User: The target is small ribosomal subunit protein bS6 from Chloroflexota.

Target sequence: MRHYELTYIIASDVDEEAFNKALAQVQQWVEELGGRITETHRWGRRKLAYQIREYTEGHYVTQQLELPPQATKALERNLRLYVPIIRYLLVRADE

Starting minibinder: SMPSLEALRELIKEVKEFREKVKKISEEEAEKILKELVKKAEKWLKYIRGEYAIILFSIKEDAGEVKLSKKKIEDLAAALDEVLKEIEALQ

In silico complex, binder last:
């Protein structure tokens, strides 16, 4: 197990139900891969630094994770294919 | 080790100068210069976290695309200017 920080941006045009579904989906992937989410920080809806797809705003979320290091590629693949998440960054936090 | 504050300030100056001339040069030359500036900037990714890290990483990924329109180049350069100034403010 290693510690990671996952930051992701959820498309601004989701409603509250879709936003919560995105959070639940990320949690499910982490748990299916043998990890756990230890902290979640919701930064709220923010203006993007530049337009991404059709969006000028997004919902920023940062989470602390424990995850087997061999599972990071699978998590990143799931995030890449998930349309409501327009950007993500997974960084090792325990270095 | 983390790049110096002077290196960061010089990069901010280079980005500002690029933004002032970007409309006057070819799309191909503008793309080349943007990619070089972003490559310099990515040195800071190891030392920043959260909001600024994802922004800088996003700029790096989009600047690496095969073909960039002039508008996209200008938008990425403006975003790069903003994030570097935020990183400078943390110093």
């Amino acid at each position: 197990m290693r510690h990671y920080e996952l930051t992701y941006i959820i498309a601004s045009d989701v409603d509250e139900e879709a936003f919560n579904k995105a959070l639940a989906q990320v949690q499910q992937w982490v748990e299916e891969l043998g990890g756990r989410i230890t902290e979640t920080h919701r930064w709220g809806r923010r203006k993007l630094a530049y337009q991404i797809r059709e969006y000028t705003e997004g919902h920023y979320v940062t989470q602390q994770l424990e995850l087997p290091p061999q599972a990071t590629k699978a998590l990143e693949r799931n995030l890449r294919l998930y349309v409501p998440i327009i950007r993500y960054l997974l960084v090792r936090a325990d270095e | 080790s983390m790049p110096s504050l002077e290196a960061l300030r010089e990069l901010i100056k280079e980005v500002k100068e690029f933004r002032e001339k970007v409309k006057k040069i070819s799309e191909e030359e503008a793309e080349k210069i943007l990619k070089e500036l972003v490559k310099k900037a990515e040195k800071w990714l190891k030392y920043i976290r959260g909001e600024y890290a994802i922004i800088l990483f996003s700029i790096k990924e989009d600047a690496g695309e095969v073909k960039l329109s002039k508008k996209k180049i200008e938008d990425l350069a403006a975003a790069l200017d903003e994030v570097l100034k935020e990183i400078e403010a943390l110093q």

All structures and binding effects discussed here are predicted by computation, not measured in a laboratory.

The first round makes the binder substitutions E51Q/A79V. What happens?

Reply: In the starting design, our first reference, E51 forms a salt bridge with target R46 and touches target Y60, while A79 sits against target A49 and Y50. Predicted binding is greatly reduced, and the variant cannot be placed reliably on the target. Losing the charge or crowding position 79 could each be responsible.

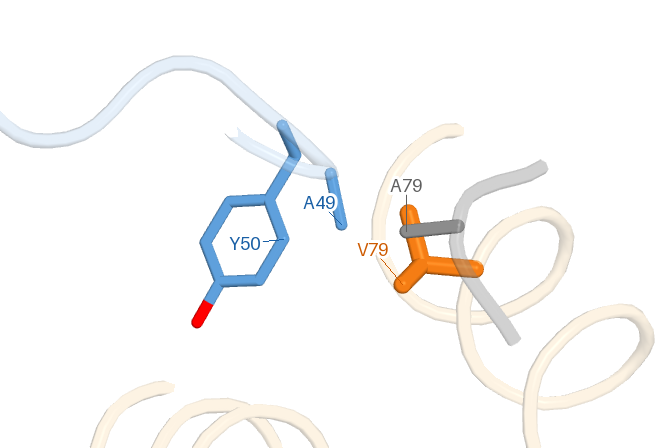
A79V beside target A49 and Y50, with the old side chain gray, the new one orange and target residues blue. Each close-up shows one of several predicted models, with close polar atoms joined by dashes; the description keeps to bonds found in a majority of the models.

User: What about E51D/E82L?

Reply: Binder E51, in helix 3, pairs with target R46, whereas E82, in helix 4, has no consistent target contact. This variant ranks better and becomes the reference. D51 keeps the salt bridge and lies against target R46 and Y60, while L82 makes no lasting contact either. The shorter acid may fit more snugly, but neither substitution can be credited alone.

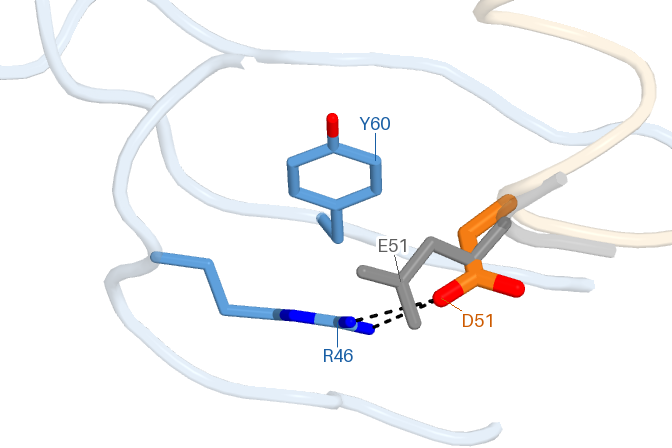
E51D with target R46 and Y60.

User: How does A53P/I54Q fare?

Reply: Binder A53 only grazes target L89, but I54 nestles among target T7, Y8, I9, R87, Y88 and L89. The pair ranks far worse and yields no dependable bound arrangement. Proline may distort helix 3, and glutamine may be too polar for that patch of the target's strands.

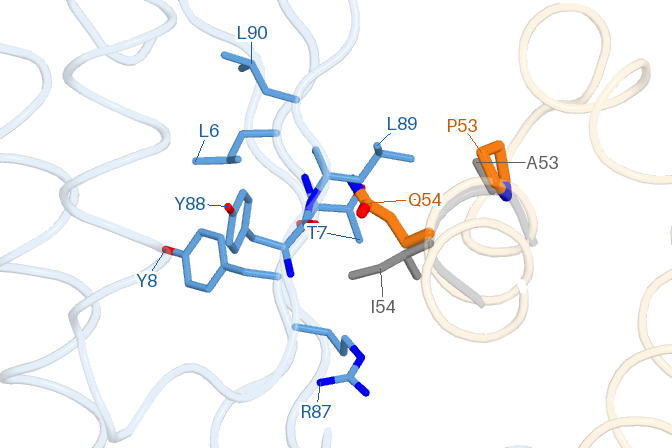
A53P/I54Q laid onto the earlier design's pose, with target L6, T7, Y8, R87, Y88, L89 and L90.

User: And A79I by itself?

Reply: The methyl group of A79, on helix 4, meets target loop residues A49 and Y50. Isoleucine sharply reduces predicted binding, leaving no convincing complex. There is probably room only for a small side chain, which would also fit the A79V result in the first round.

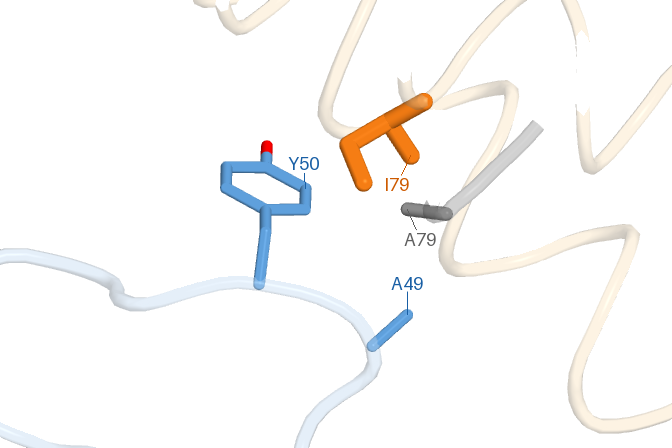
A79I with target A49 and Y50.

User: What does D51L/A53M do?

Reply: Binder D51 holds the salt bridge to target R46 and touches target Y60, and A53 brushes target L89. The variant ranks worse, so the reference stands. L51 reaches target W43, R46 and Y60, and M53 reaches target L89 and V91. However, the salt bridge disappears, and binder R49 loses its contacts with target E5, V91 and the R92 backbone. These losses may outweigh the added packing.

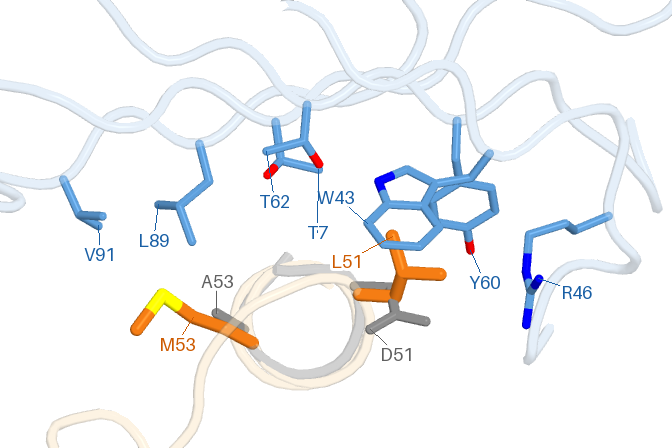
D51L/A53M with target W43, R46, Y60, L89 and V91.

User: Suppose the substitution is D51P.

Reply: This again removes the aspartate that contacts target R46 and Y60, at the start of helix 3. Predicted binding is improved, and P51 is carried forward. Proline rests against target W43 and Y60. Binder I54 and I55 both gain contact with Y60, although I55 leaves target A49. Proline often suits the first turn of a helix, and its ring plausibly fits these aromatics well enough to make the salt bridge dispensable.

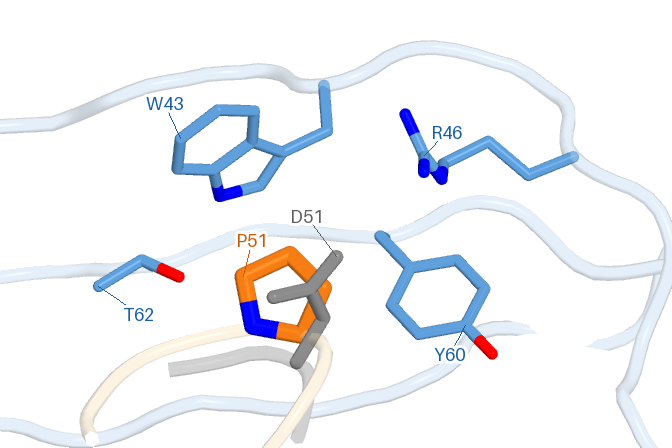
D51P with target W43, R46, Y60 and T62.

User: How does I54M compare?

Reply: Binder I54 now touches target T7, Y8, I9, Y60, R87, Y88 and L89. Methionine ranks worse. It reaches the same residues, while binder I55 regains target A49 and binder S58 loses its packing against target Y50. The contacts do not clearly explain the drop, though a more flexible side chain may cost more to hold in place.

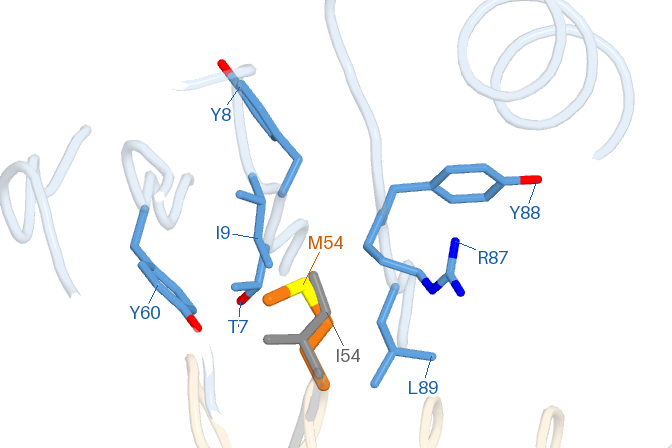
I54M amid target T7, Y8, I9, Y60, R87, Y88 and L89.

User: And I54L?

Reply: The same isoleucine is replaced, in the middle of the target's strand patch. With leucine, predicted binding is improved, making this the new reference. L54 keeps those contacts except target Y60, and binder L82 loses a contact it has picked up with target A49. Nothing is visibly gained, so leucine's shape or its greater preference for helices may be the reason.

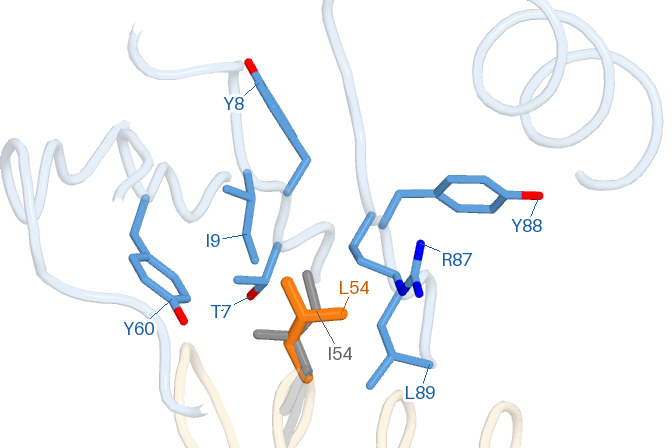
I54L amid target T7, Y8, I9, Y60, R87, Y88 and L89.

User: What comes of L76F?

Reply: Binder L76, in helix 4, leans on target Y50. Predicted binding is essentially unchanged, and the reference keeps leucine. F76 also meets Y50. Binder I59 gains a backbone hydrogen bond to that tyrosine, while binder S58 loses its side-chain hydrogen bonds to target Y50 and R87. The gains and losses may roughly cancel.

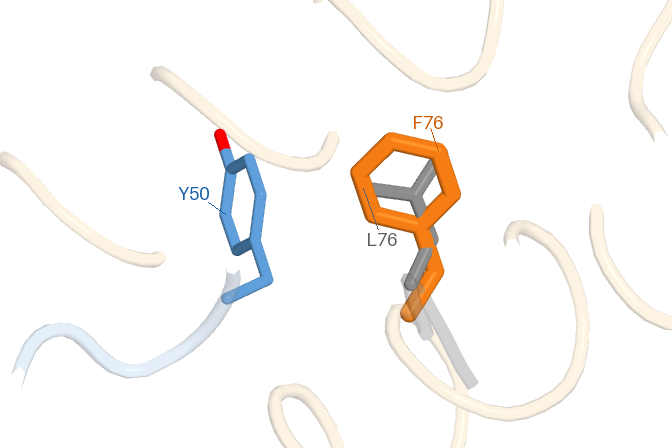
L76F beside target Y50.

User: What is the effect of L54Q?

Reply: Binder L54 lies across target T7, Y8, I9, R87, Y88 and L89. The design ranks far worse with glutamine. Q54 loses target Y8 and Y88, and binder I55 loses target Y60, although binder I59 gains a backbone hydrogen bond to target Y50. Burying an amide without hydrogen-bond partners is probably costly, which may also have contributed to the A53P/I54Q result.

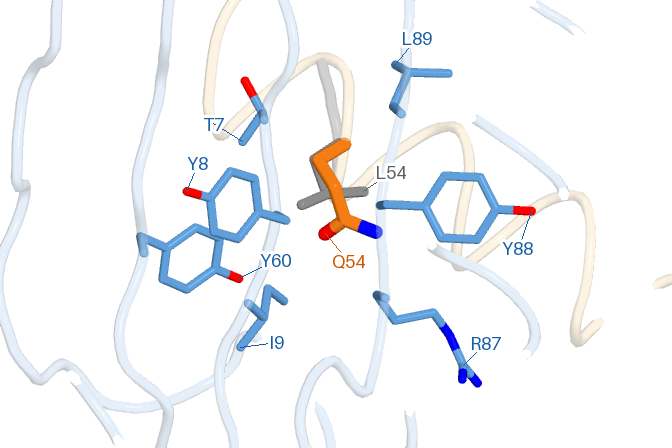
L54Q with target T7, Y8, I9, Y60, R87, Y88 and L89.

User: How about L54I/I55A?

Reply: Alongside L54 on the strand patch, binder I55 contacts target A49 and Y60. Together these substitutions reduce predicted binding. I54 covers the patch and adds target Y60, but A55 hardly reaches target A49, and binder S58 loses a hydrogen bond to target Y50. Isoleucine already ranks below leucine at position 54, so the cost of trimming I55 is uncertain.

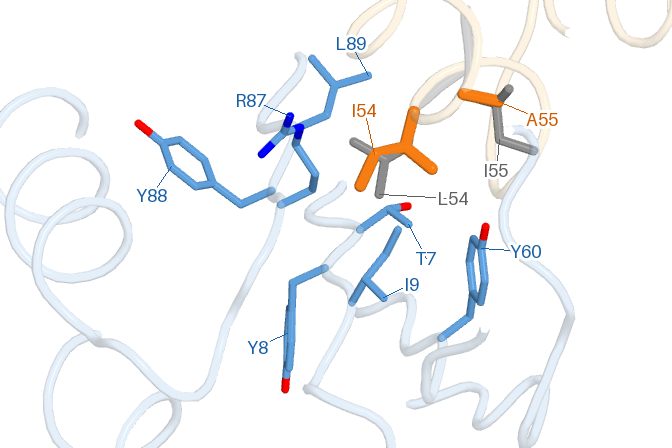
L54I/I55A with target T7, Y8, I9, Y60, R87, Y88 and L89.

User: What happens with S58V?

Reply: Binder S58, in helix 3, fits against target Y50 and R87 and hydrogen-bonds to both. Predicted binding is strongly reduced. V58 still touches both and keeps the backbone hydrogen bond to Y50, but the hydroxyl's bonds are gone, and binder I59 loses contact with that tyrosine. The site seems to need a small polar side chain.

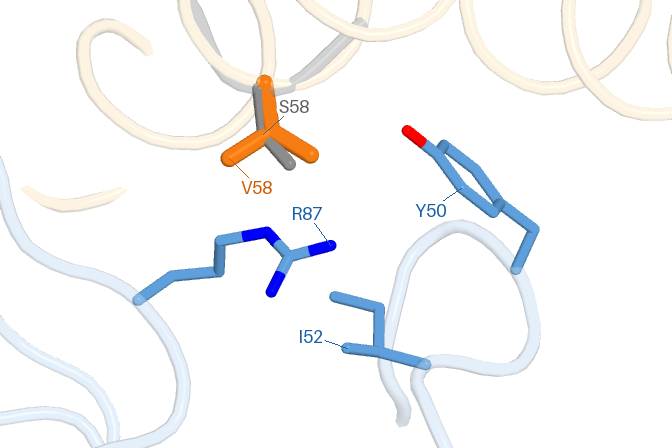
S58V with target Y50, I52 and R87.

User: Where does R49L/D75E rank?

Reply: Binder R49, in the loop before helix 3, touches target E5, and D75, in helix 4, only skims target Y50. The variant ranks worse than the reference. L49 still touches E5, and E75 now lies against Y50. Removing a positive charge near the target's glutamate may be the cost, but the two substitutions are not tested separately.

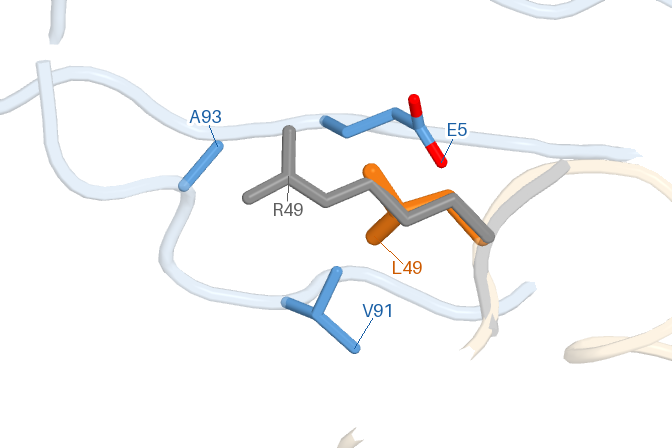
R49L with target E5, V91 and A93.

User: What does S58E give?

Reply: It replaces the serine whose hydroxyl bonds to target Y50 and R87. The result is a large reduction in predicted binding, with no trustworthy placement of the binder. Glutamate could in principle pair with the arginine, but it is probably too large for this space, consistent with valine also faring poorly.

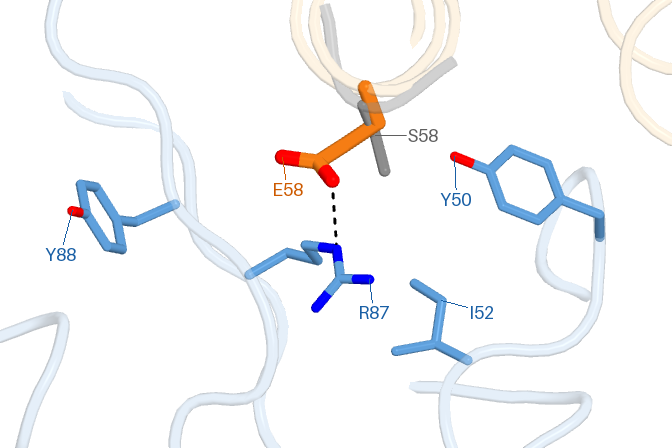
S58E with target Y50, I52, R87 and Y88.

User: And R49E/P51E?

Reply: In the reference, R49 adjoins target E5, and P51 rests on target W43 and Y60. This combination ranks far worse. E49 puts a negative charge close to target E5. E51 restores the salt bridge to target R46 and keeps Y60 but loses W43, and binder I55 slips off target Y60. Charge repulsion and poorer aromatic packing probably both contribute.

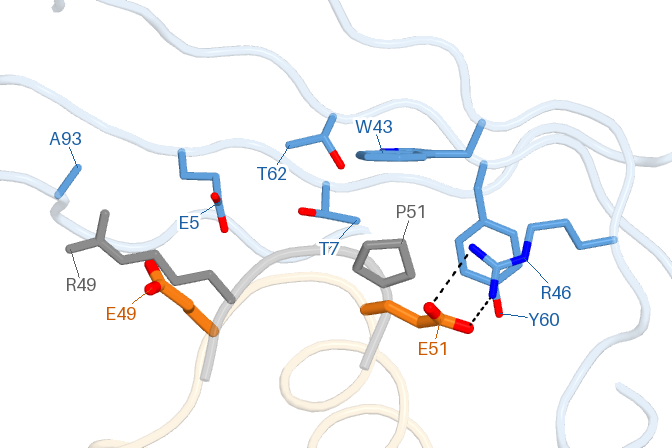
R49E/P51E with target E5, W43, R46 and Y60.

User: What about a round with L76D?

Reply: Binder L76 provides a nonpolar contact from helix 4 to target Y50. With aspartate, predicted binding is greatly reduced, and the binder's position on the target becomes uncertain. A short, charged side chain is probably a poor partner for the tyrosine ring, whereas leucine and phenylalanine both offer it a hydrophobic surface.

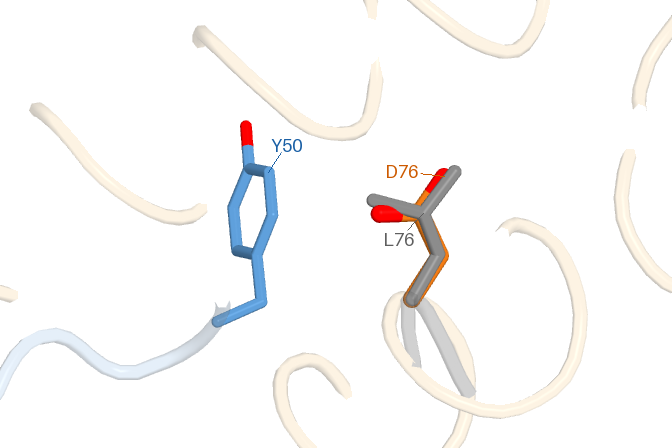
L76D laid onto the earlier design's pose, beside target Y50.

User: What does P51A change?

Reply: It removes the proline ring that meets target W43 and Y60. Predicted binding is reduced. A51 touches only Y60, and binder I55 loses its own contact with that tyrosine. This single substitution suggests that the ring both supplies packing and helps position the start of helix 3.

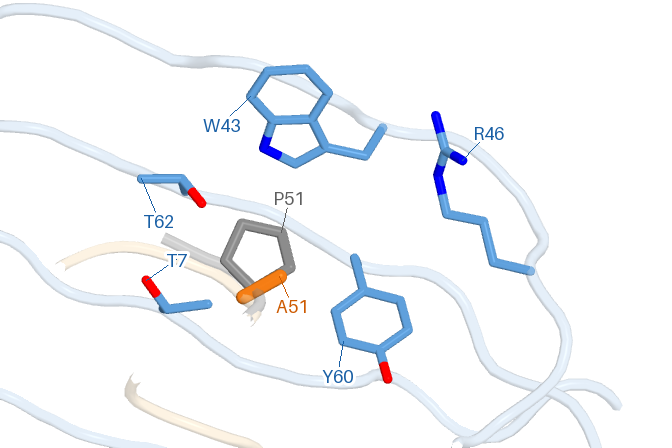
P51A with target T7, W43, R46, Y60 and T62.

User: How does L54E turn out?

Reply: Binder L54 occupies the patch formed by target T7 to I9 and R87 to L89. Glutamate ranks far worse, and no reliable complex emerges. Despite the nearby target R87, burying a charge here is likely unfavorable, in line with the result for glutamine.

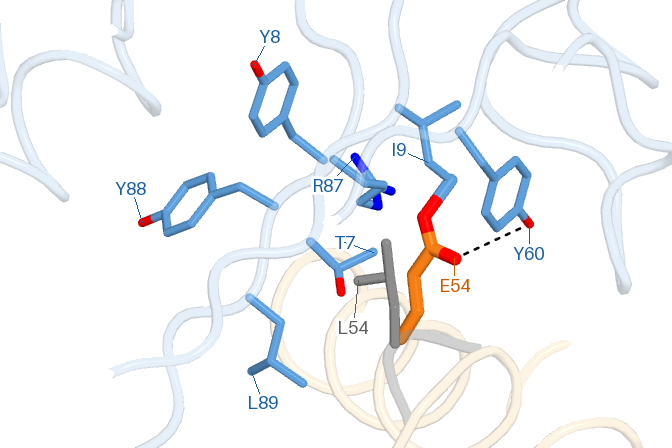
L54E with target T7, Y8, I9, Y60, R87, Y88 and L89.

User: Which design is best overall, and what does this target want from a binder?

Reply: The best is the reference established by I54L. It carries E51P/I54L/E82L relative to the starting design and ranks far better, with a confidently predicted interface.

Final sequence: SMPSLEALRELIKEVKEFREKVKKISEEEAEKILKELVKKAEKWLKYIRGPYALILFSIKEDAGEVKLSKKKIEDLAAALDLVLKEIEALQ

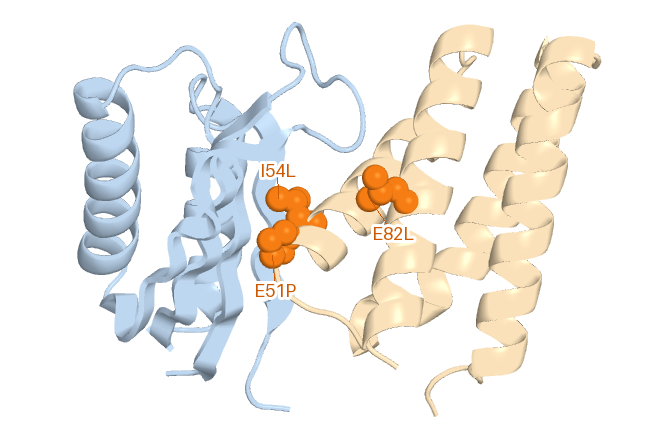
The whole final complex, with the target pale blue, the binder pale orange and side chains that differ from the start as orange spheres.

The predictions favor a hydrophobic side chain at binder position 54, against target T7 to I9 and R87 to L89, with leucine ahead of isoleucine and methionine behind both. At position 51 they favor proline against target W43 and Y60, even over a salt bridge to target R46. Binder I55 and F57 extend the packing to target A49, Y60 and L89.

Target Y50 is the other focus. The small hydroxyl of binder S58 bonds to it and to target R87, and binder D62 engages both as well. Binder I59, L76 and A79 surround the tyrosine, with leucine or phenylalanine acceptable at 76 and alanine preferred at 79. Near target E5, binder G50 supplies a backbone hydrogen bond and R49 appears worth keeping, although it is only ever changed in pairs. The contribution of binder L82 remains unresolved.

For predicted binding, the things to avoid are polar or charged residues at 54, larger side chains at 58 and 79, an acid at 76, and probably an acid at 49.